# Minibinder design against a cyanobacterial recombinase domain

The target is a resolvase/invertase-type recombinase catalytic domain-containing protein from Cyanophyceae.

Target sequence: MNLLDLSESAINKLVAEGHINCIQSNPNAKRVFSEEEIQEFKQNSNVYRSLKKQKVIVYLRCSTQEQERQVRRKVESYCKQNNFKATIVSELDRGQQETSRESYKFAINYIFEQTGIAGLIYLGNTDDVTDLKQIFQSKKGSFVYNANEPLTIYDK

Starting binder: QSEEEIEELVSDEIILIRNLVRYGLGSPSTLREIALEFFEENSEEVSRRFLEEFRKEFGEELFRKVFN

In silico complex, binder last:
């Protein structure tokens, strides 16, 4: 059973340390795991998160290309320091010009199509990002950071 | 590295790229950068499987634009 997407040795360690439980009738028998416990462990365990590189979705609605470049570098550095796999999508706020908001739509969909998401980093006016923020704020264990503010240490 | 791990790693990356393309965010240069990072983080076997699935999913024309 590899619902965790981990190596056998990592699974052995998790069982030995009591993070997940199994039933094994003898040393040569196949391990039996509760699917419910495995799914709960995957979704709630900090140990599991540390064994898999976690993902961050970044949505930047910027006023200028220069702002986009500066914020992108800040976010890329933060994600590298914290060993995140960052996906960064951006768009320019063009004022009166209608935008299709394809980057925003992508960021919304990311939550439903990807697993192992640590959180959201966003930039944009409150009205422009309300739905995206609400989705992540309701997601247990996820952070929601504003890129204009100091980016905090992930550890909590 | 088990076959199931390979399939999940490749599937995750293909889904990401599919959605970038779907929303018009997947220029060949963007996809190339994503793929290069993926190659750096993964084994040659995972990378080869990714290339196979990329070609199958997105077709020969896009494959050549990204990797040529």
């Amino acid at each position: 059973m590899n619902l965790l997407d981990l190596s056998e040795s990592a699974i052995n360690k998790l069982v030995a340390e009591g993070h997940i439980n199994c039933i094994q009738s003898n040393p040569n028998a196949k391990r039996v795991f509760s699917e419910e416990e495995i799914q709960e462990f995957k979704q709630n365990s900090n140990v599991y998160r540390s064994l898999k590189k976690q993902k961050v979705i970044v949505y930047l609605r910027c006023s200028t290309q220069e702002q986009e470049r500066q914020v992108r570098r800040k976010v890329e550095s933060y994600c590298k320091q914290n060993n995140f796999k960052a996906t960064i999508v951006s768009e320019l706020d063009r004022g009166q010009q209608e935008t299709s908001r394809e980057s925003y739509k992508f960021a919304i969909n990311y939550i439903f199509e990807q697993t192992g998401i640590a959180g959201l980093i966003y930039l944009g006016n409150t009205d422009d990002v309300t739905d995206l923020k609400q989705i992540f704020q309701s997601k247990k264990g996820s952070f929601v950071y504003n890129a204009n503010e100091p980016l905090t240490i992930y550890d909590k | 590295q088990s076959e199931e791990e390979i399939e999940e790693l490749v599937s995750d990356e293909i889904i990401l790229i599919r959605n970038l393309v779907r929303y018009g965010l997947g220029s060949p240069s963007t996809l190339r950068e994503i793929a290069l990072e993926f190659f750096e983080e993964n084994s040659e076997e995972v990378s080869r499987r990714f290339l196979e699935e990329f070609r199958k999913e997105f077709g020969e024309e896009l494959f050549r634009k990204v990797f040529n």

Every structure and binding outcome here comes from computation, with nothing measured.

Design 1. The binder receives Q1S, N19S and L20Y. Gln1 has no stable contact, while Asn19 and Leu20 in helix 1 rest on target Phe106. Once these mutations are introduced, the predicted interaction strengthens, and all three are carried forward. The binder repositions: Tyr20 spans target Thr87, Val89 and Phe106, and Ser19 adds a hydrogen bond to target Glu113, though binder Leu16 leaves Phe106. The larger ring plausibly covers more surface, but no mutation is tested alone.

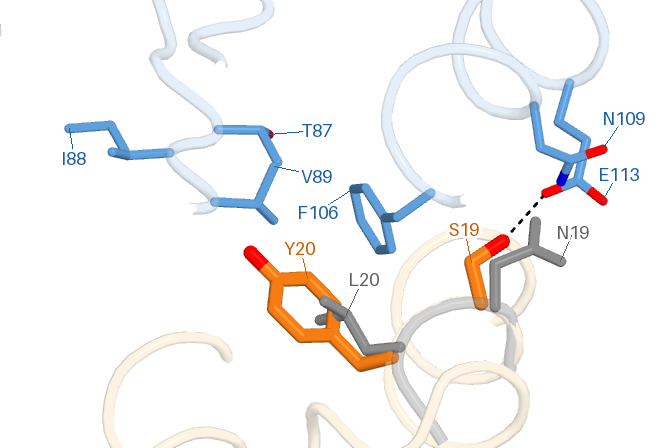
L20Y and N19S near target Thr87, Val89, Phe106 and Glu113, with old side chains gray, new ones orange and target residues blue. Throughout, dashed lines are the polar contacts of just the one model drawn; the text goes by what most predictions agree on, which may be fewer bonds.

Design 2. D12F replaces a residue that forms a salt bridge with target Lys55 and a backbone hydrogen bond with Gln114; S19I replaces the partner of target Phe106 and Glu113. Applied together, they are predicted to be highly detrimental to binding. No reliable complex emerges, possibly because neither hydrophobic side chain can supply the salt bridge or hydrogen bond it displaces.

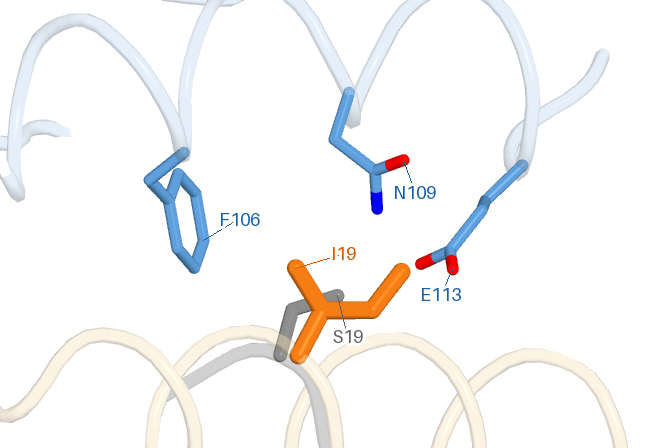
S19I overlaid on the earlier pose, beside target Phe106, Asn109 and Glu113.

Design 3. The mutations are S1Y, R22E and L25V. Ser1 is free, Arg22 grazes target Asn109, and loop residue Leu25 lies against target Glu102 and Phe106. For this combination, predicted binding is lower than for the best design so far. Tyr1 reaches target Lys13, Glu17, Val47 and Leu51, and Val25 adds Ser103, but Glu22 holds nothing and binder Tyr23 loses Glu102. The reversed charge at 22 may suit a helix bearing target Glu113 poorly.

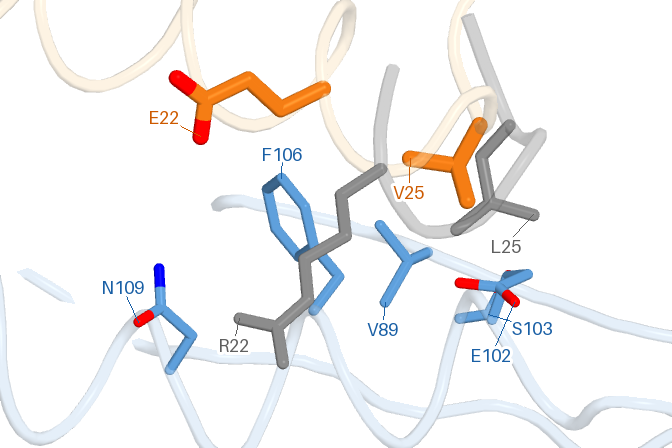
L25V and R22E near target Glu102, Ser103, Phe106 and Asn109.

Design 4. E5D and L9N alter residues that just brush target Arg49 and Lys52, respectively, and E41K alters the helix 2 partner of target Lys53. The variant is expected to lose much of its affinity. None of the new residues holds a contact, and despite gains elsewhere, the displaced binder loses the salt bridge from its Glu13 to target Lys85. Placing lysine opposite Lys53 is a likely contributor.

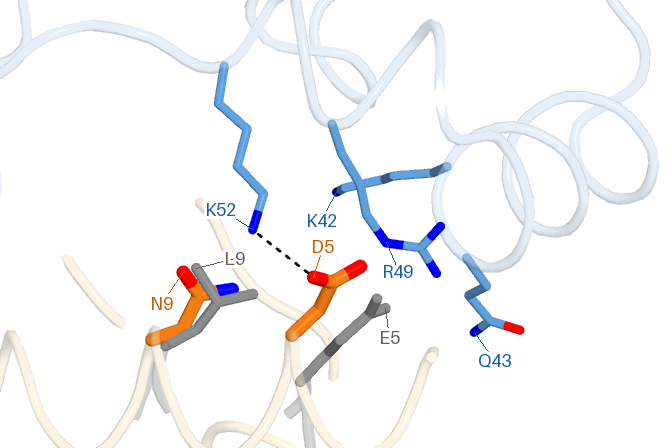
E5D and L9N near target Arg49 and Lys52.

Design 5. E13R changes the salt-bridge partner of target Lys85, and N42Y changes a loop residue without stable contacts. With both introduced, the modelled interaction weakens sharply. The binder finds no dependable placement; repulsion between Arg13 and Lys85 is a reasonable suspect.

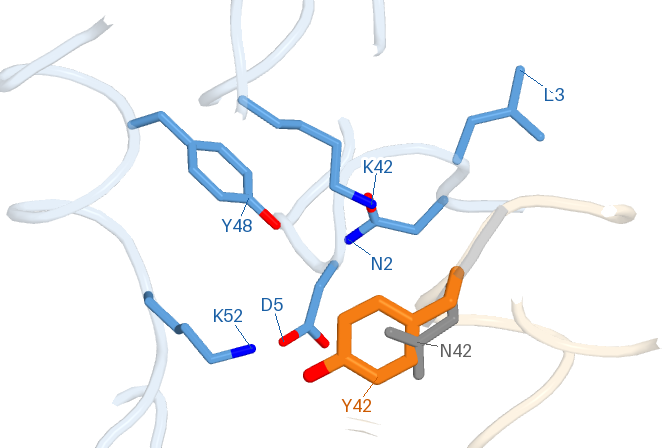
N42Y overlaid on the earlier pose, near target Asp5, Tyr48 and Lys52.

Design 6. S1N, at the free terminus, accompanies S19I, where serine meets target Phe106 and Glu113. The pair is predicted to be very harmful to binding, and no convincing pose results. Isoleucine is common to this design and design 2, suggesting that a branched, nonpolar residue fits position 19 badly.

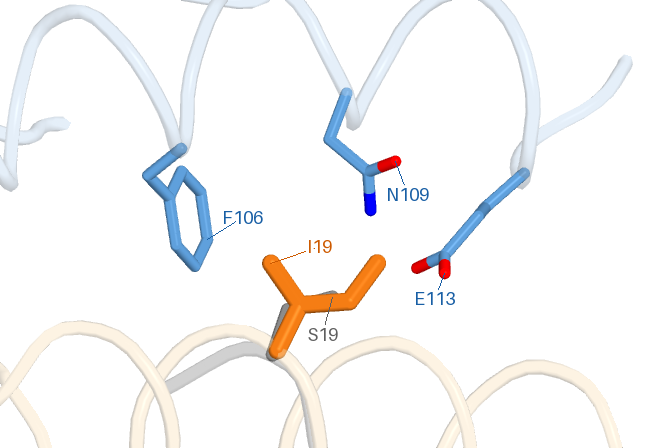
S19I placed on the earlier pose, facing target Phe106 and Glu113.

Design 7. This design combines S19R, L25I and E45D. Ser19 contacts target Phe106 and Glu113, Leu25 contacts target Glu102 and Phe106, and Glu45 in helix 3 has no partner. Computed binding is far lower, with no trustworthy complex. Arginine could in principle pair with Glu113 but may be too long here, and the other mutations could also contribute.

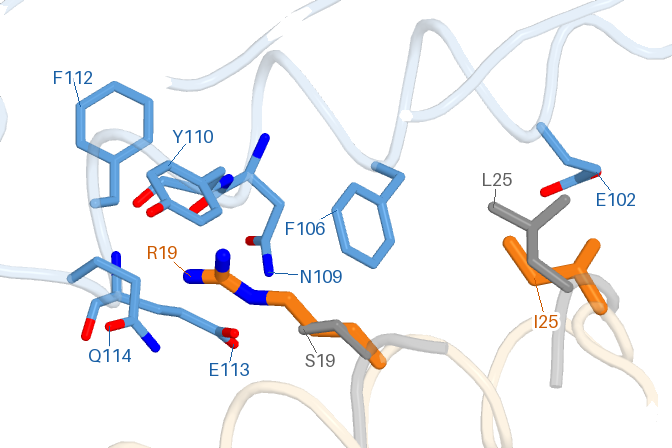
S19R and L25I overlaid on the earlier pose, near target Glu102, Phe106 and Glu113.

Design 8. S1Q and S29E affect residues without stable contacts, while S19N restores asparagine beside target Phe106 and Glu113. The variant is predicted to keep roughly the affinity of the best design so far, which stays in place. Asn19 touches target Phe106 and Tyr110 and hydrogen bonds to Asn109 and Glu113, and binder Glu41 gains target Lys85. Tyr20 slips off target Thr87 and Val89, perhaps cancelling those gains.

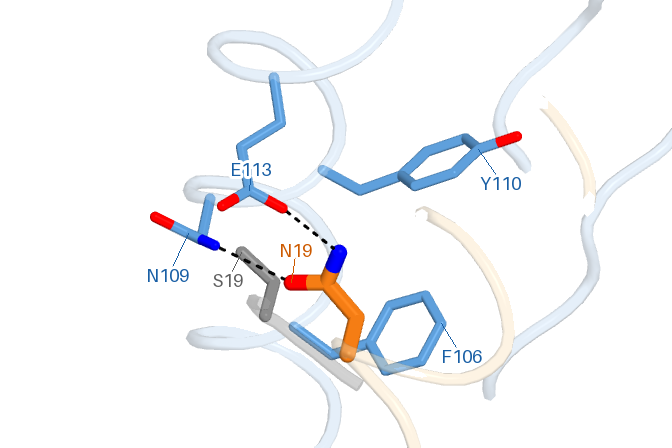
S19N among target Phe106, Asn109, Tyr110 and Glu113.

Design 9. The mutations are E5D, I15D and L25S. Glu5 skims target Arg49, Ile15 leans on target Glu113, and Leu25 covers target Glu102 and Phe106. Once they are made, the predicted interaction becomes much weaker. Asp5 gains a salt bridge to Arg49, but Asp15 puts negative charge beside Glu113, Ser25 loses contact, and Tyr20 leaves target Thr87 and Val89. Repulsion and lost packing probably outweigh the new bridge.

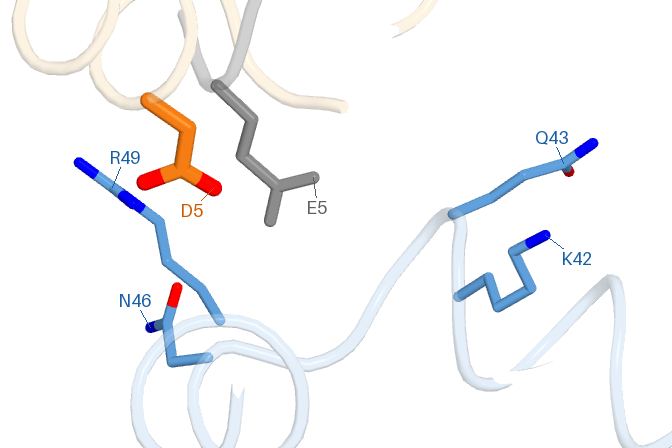
E5D near target Asn46 and Arg49.

Design 10. E5Q neutralizes a residue only lightly touching target Arg49, and E41R reverses the charge paired with target Lys53. Together they are predicted to be severely detrimental to binding. The model cannot place the binder with confidence. As in design 4, a positive residue at 41 seems ill suited to this lysine-rich patch.

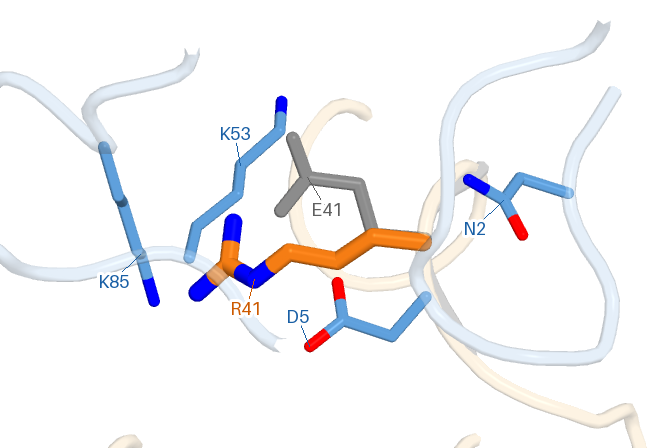
E41R overlaid on the earlier pose, near target Lys53 and Lys85.

Design 11. E40D and E45D shorten acidic residues in helices 2 and 3, neither in steady contact with the target. For this pair, predicted binding is lower. The aspartates also have no partners, yet the binder moves, gaining some contacts while Tyr20 loses target Thr87 and Val89. Aspartate's lower helix propensity might act indirectly.

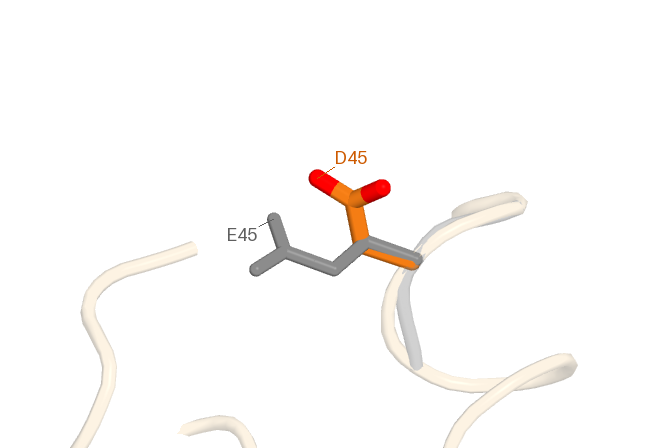
E45D, with no target residue close enough to draw.

Design 12. Y20F removes the hydroxyl from the ring on target Thr87, Val89 and Phe106, E41G removes the partner of target Lys53, and E45Q changes a noncontacting residue. The variant is expected to lose affinity heavily, and its pose is unresolved. Glycine forfeits the salt bridge and may loosen helix 2, so the hydroxyl's role remains unclear.

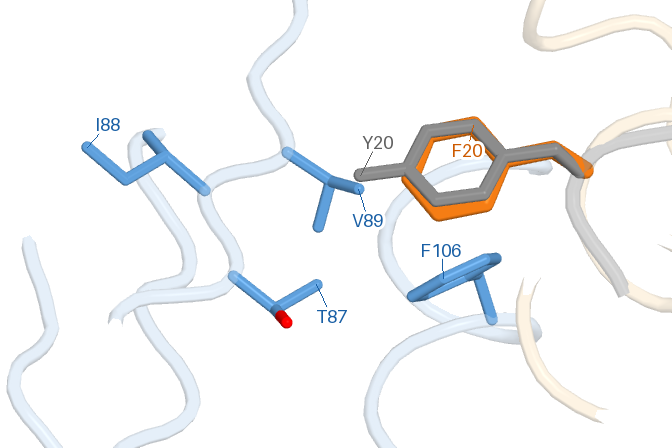
Y20F overlaid on the earlier pose, beside target Thr87, Val89 and Phe106.

Design 13. S19N, at the contact with target Phe106 and Glu113, is paired with E45H, away from the interface. With these introduced, the modelled interaction strengthens, and both are carried forward into the new best design so far. Asn19 lies against target Phe106 and Asn109, hydrogen bonding to the former's backbone and to the latter. Tyr20 releases target Val89 but keeps Thr87, and His45 stays free. The amide may anchor helix 1, although design 8 shows that Asn19 does not guarantee a gain.

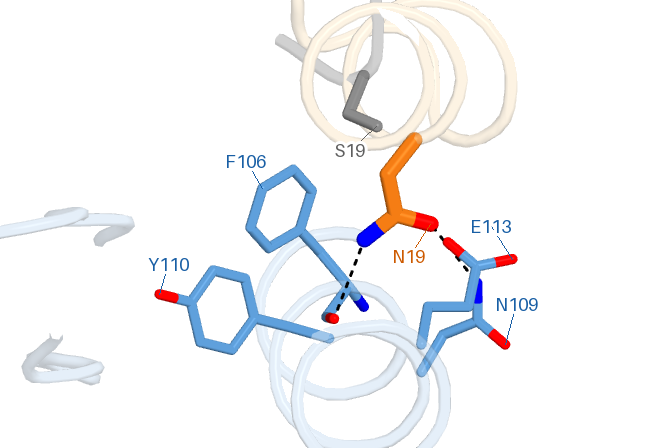
S19N beside target Phe106, Asn109, Tyr110 and Glu113.

Design 14. S1M and E8L put hydrophobic side chains at positions with no stable contact. They are predicted to be strongly detrimental to binding. The pose changes, with Met1 grazing target Asn46 and Leu8 meeting target Lys13. These contacts do not explain the loss.

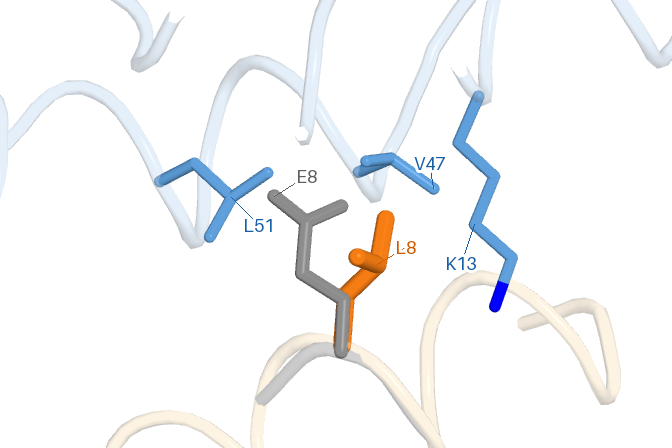
E8L near target Lys13, Val47 and Leu51.

Design 15. Y20F and Y23R change two helix 1 tyrosines: Tyr20 sits on target Thr87 and Phe106, and Tyr23 on target Glu102, Lys105, Phe106 and Asn109. Here predicted binding is far lower, and no credible complex forms. Arg23 would give up broad aromatic packing and bring positive charge near Lys105, though Phe20 may share responsibility.

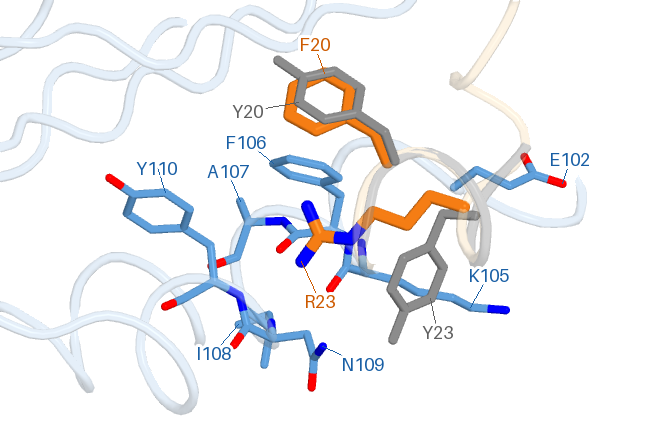
Y23R and Y20F overlaid on the earlier pose, near target Glu102, Lys105, Phe106 and Asn109.

Design 16. S1K and E5K add positive charge at positions currently without steady partners. This variant is predicted to lose affinity. Lys1 remains free, while Lys5 sits near target Lys52. That repulsion may outweigh a new contact between binder Ser43 and target Asn2.

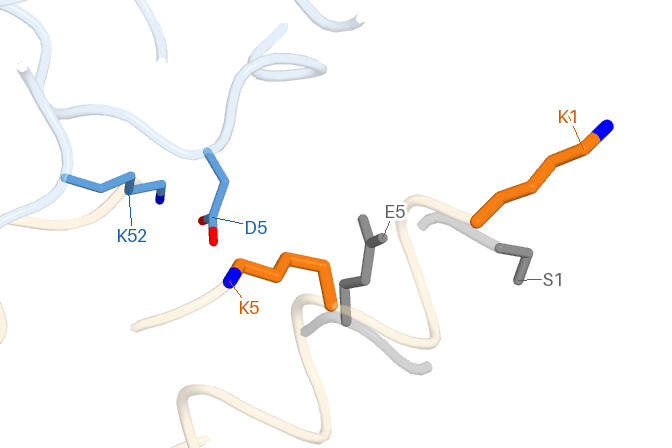
E5K and S1K with target Asp5 and Lys52.

Design 17. Y20W, L25Y and H45Y all enlarge side chains. Tyr20 touches target Thr87 and Phe106, Leu25 touches Phe106, and His45 is free. Once they are introduced, the computed interaction weakens greatly. Trp20 trades Thr87 for Val89, Tyr25 leaves Phe106 for target Glu102 and a hydrogen bond to Ser103, and Tyr45 finds no partner. The extra bulk may pry the binder out of position, since its Glu41 also loses target Lys53.

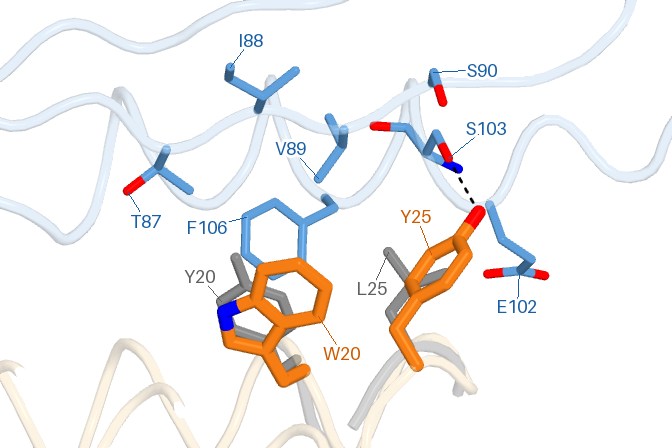
Y20W and L25Y near target Thr87, Val89, Glu102, Ser103 and Phe106.

Design 18. D12Y replaces the partner of target Lys55 and Gln114, and Y23V shrinks the ring on target Glu102, Lys105, Phe106 and Asn109. Applied together, they are predicted to impair binding severely. Tyr12 contacts target Lys55, Lys85, Tyr110 and Gln114 but cannot form a salt bridge, and Val23 misses Asn109. Binder Glu13 also loses Lys85, and Asn19 its bond to the Phe106 backbone. The added packing apparently cannot replace these interactions.

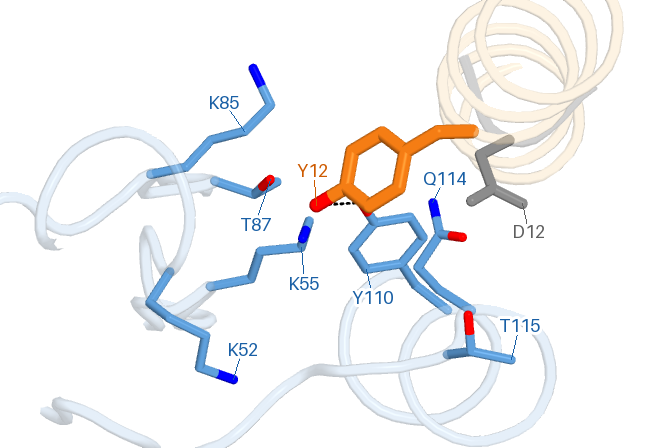
D12Y among target Lys55, Lys85, Tyr110 and Gln114.

Design 19. The mutations are S2Y, I15S and Y20L. Ser2 is free, Ile15 rests on target Glu113, and Tyr20 on target Thr87 and Phe106. For this set, predicted binding is much lower. Tyr2 and Ser15 make only glancing contacts, Leu20 reaches Phe106 alone, and Asn19 swaps its bond to the Phe106 backbone for one to Glu113. Reduced packing along helix 1 is a likely cause.

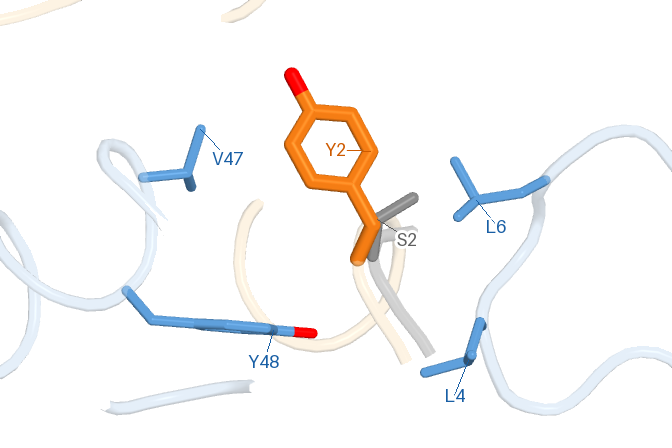
S2Y near target Leu4 and Tyr48.

Design 13 is the best overall, with a confidently modelled interface and far better predicted binding than the start. It carries Q1S, L20Y and E45H, with position 19 back at asparagine.

Final binder: SSEEEIEELVSDEIILIRNYVRYGLGSPSTLREIALEFFEENSEHVSRRFLEEFRKEFGEELFRKVFN

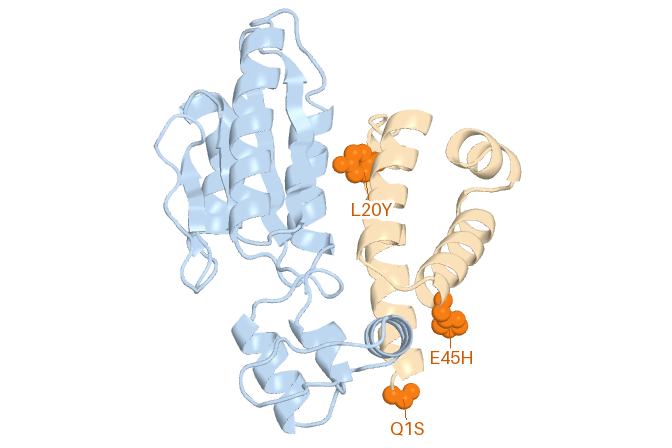
The final complex, with the target pale blue, the binder pale orange and side chains that differ from the start as orange spheres.

The predictions favor a binder whose first helix surrounds target Phe106, with tyrosines at 20 and 23, leucine at loop position 25, and a small polar residue, asparagine or serine, at 19. Binder Ile15 and Leu16 extend the packing to target Glu113 and Tyr110. They also favor complementary charges: binder Asp12, Glu13 and Glu41 opposite target Lys55, Lys85 and Lys53, and binder Arg22 opposite target Glu113.

The predictions disfavor positive residues at binder positions 5, 13 and 41, acids at 15 and 22, aromatics at 12, isoleucine or arginine at 19, and replacing the side chains at 20, 23 or 25. New contacts near the binder's N-terminus come with no predicted gain. Because every design combines mutations, these preferences for individual positions remain inferences.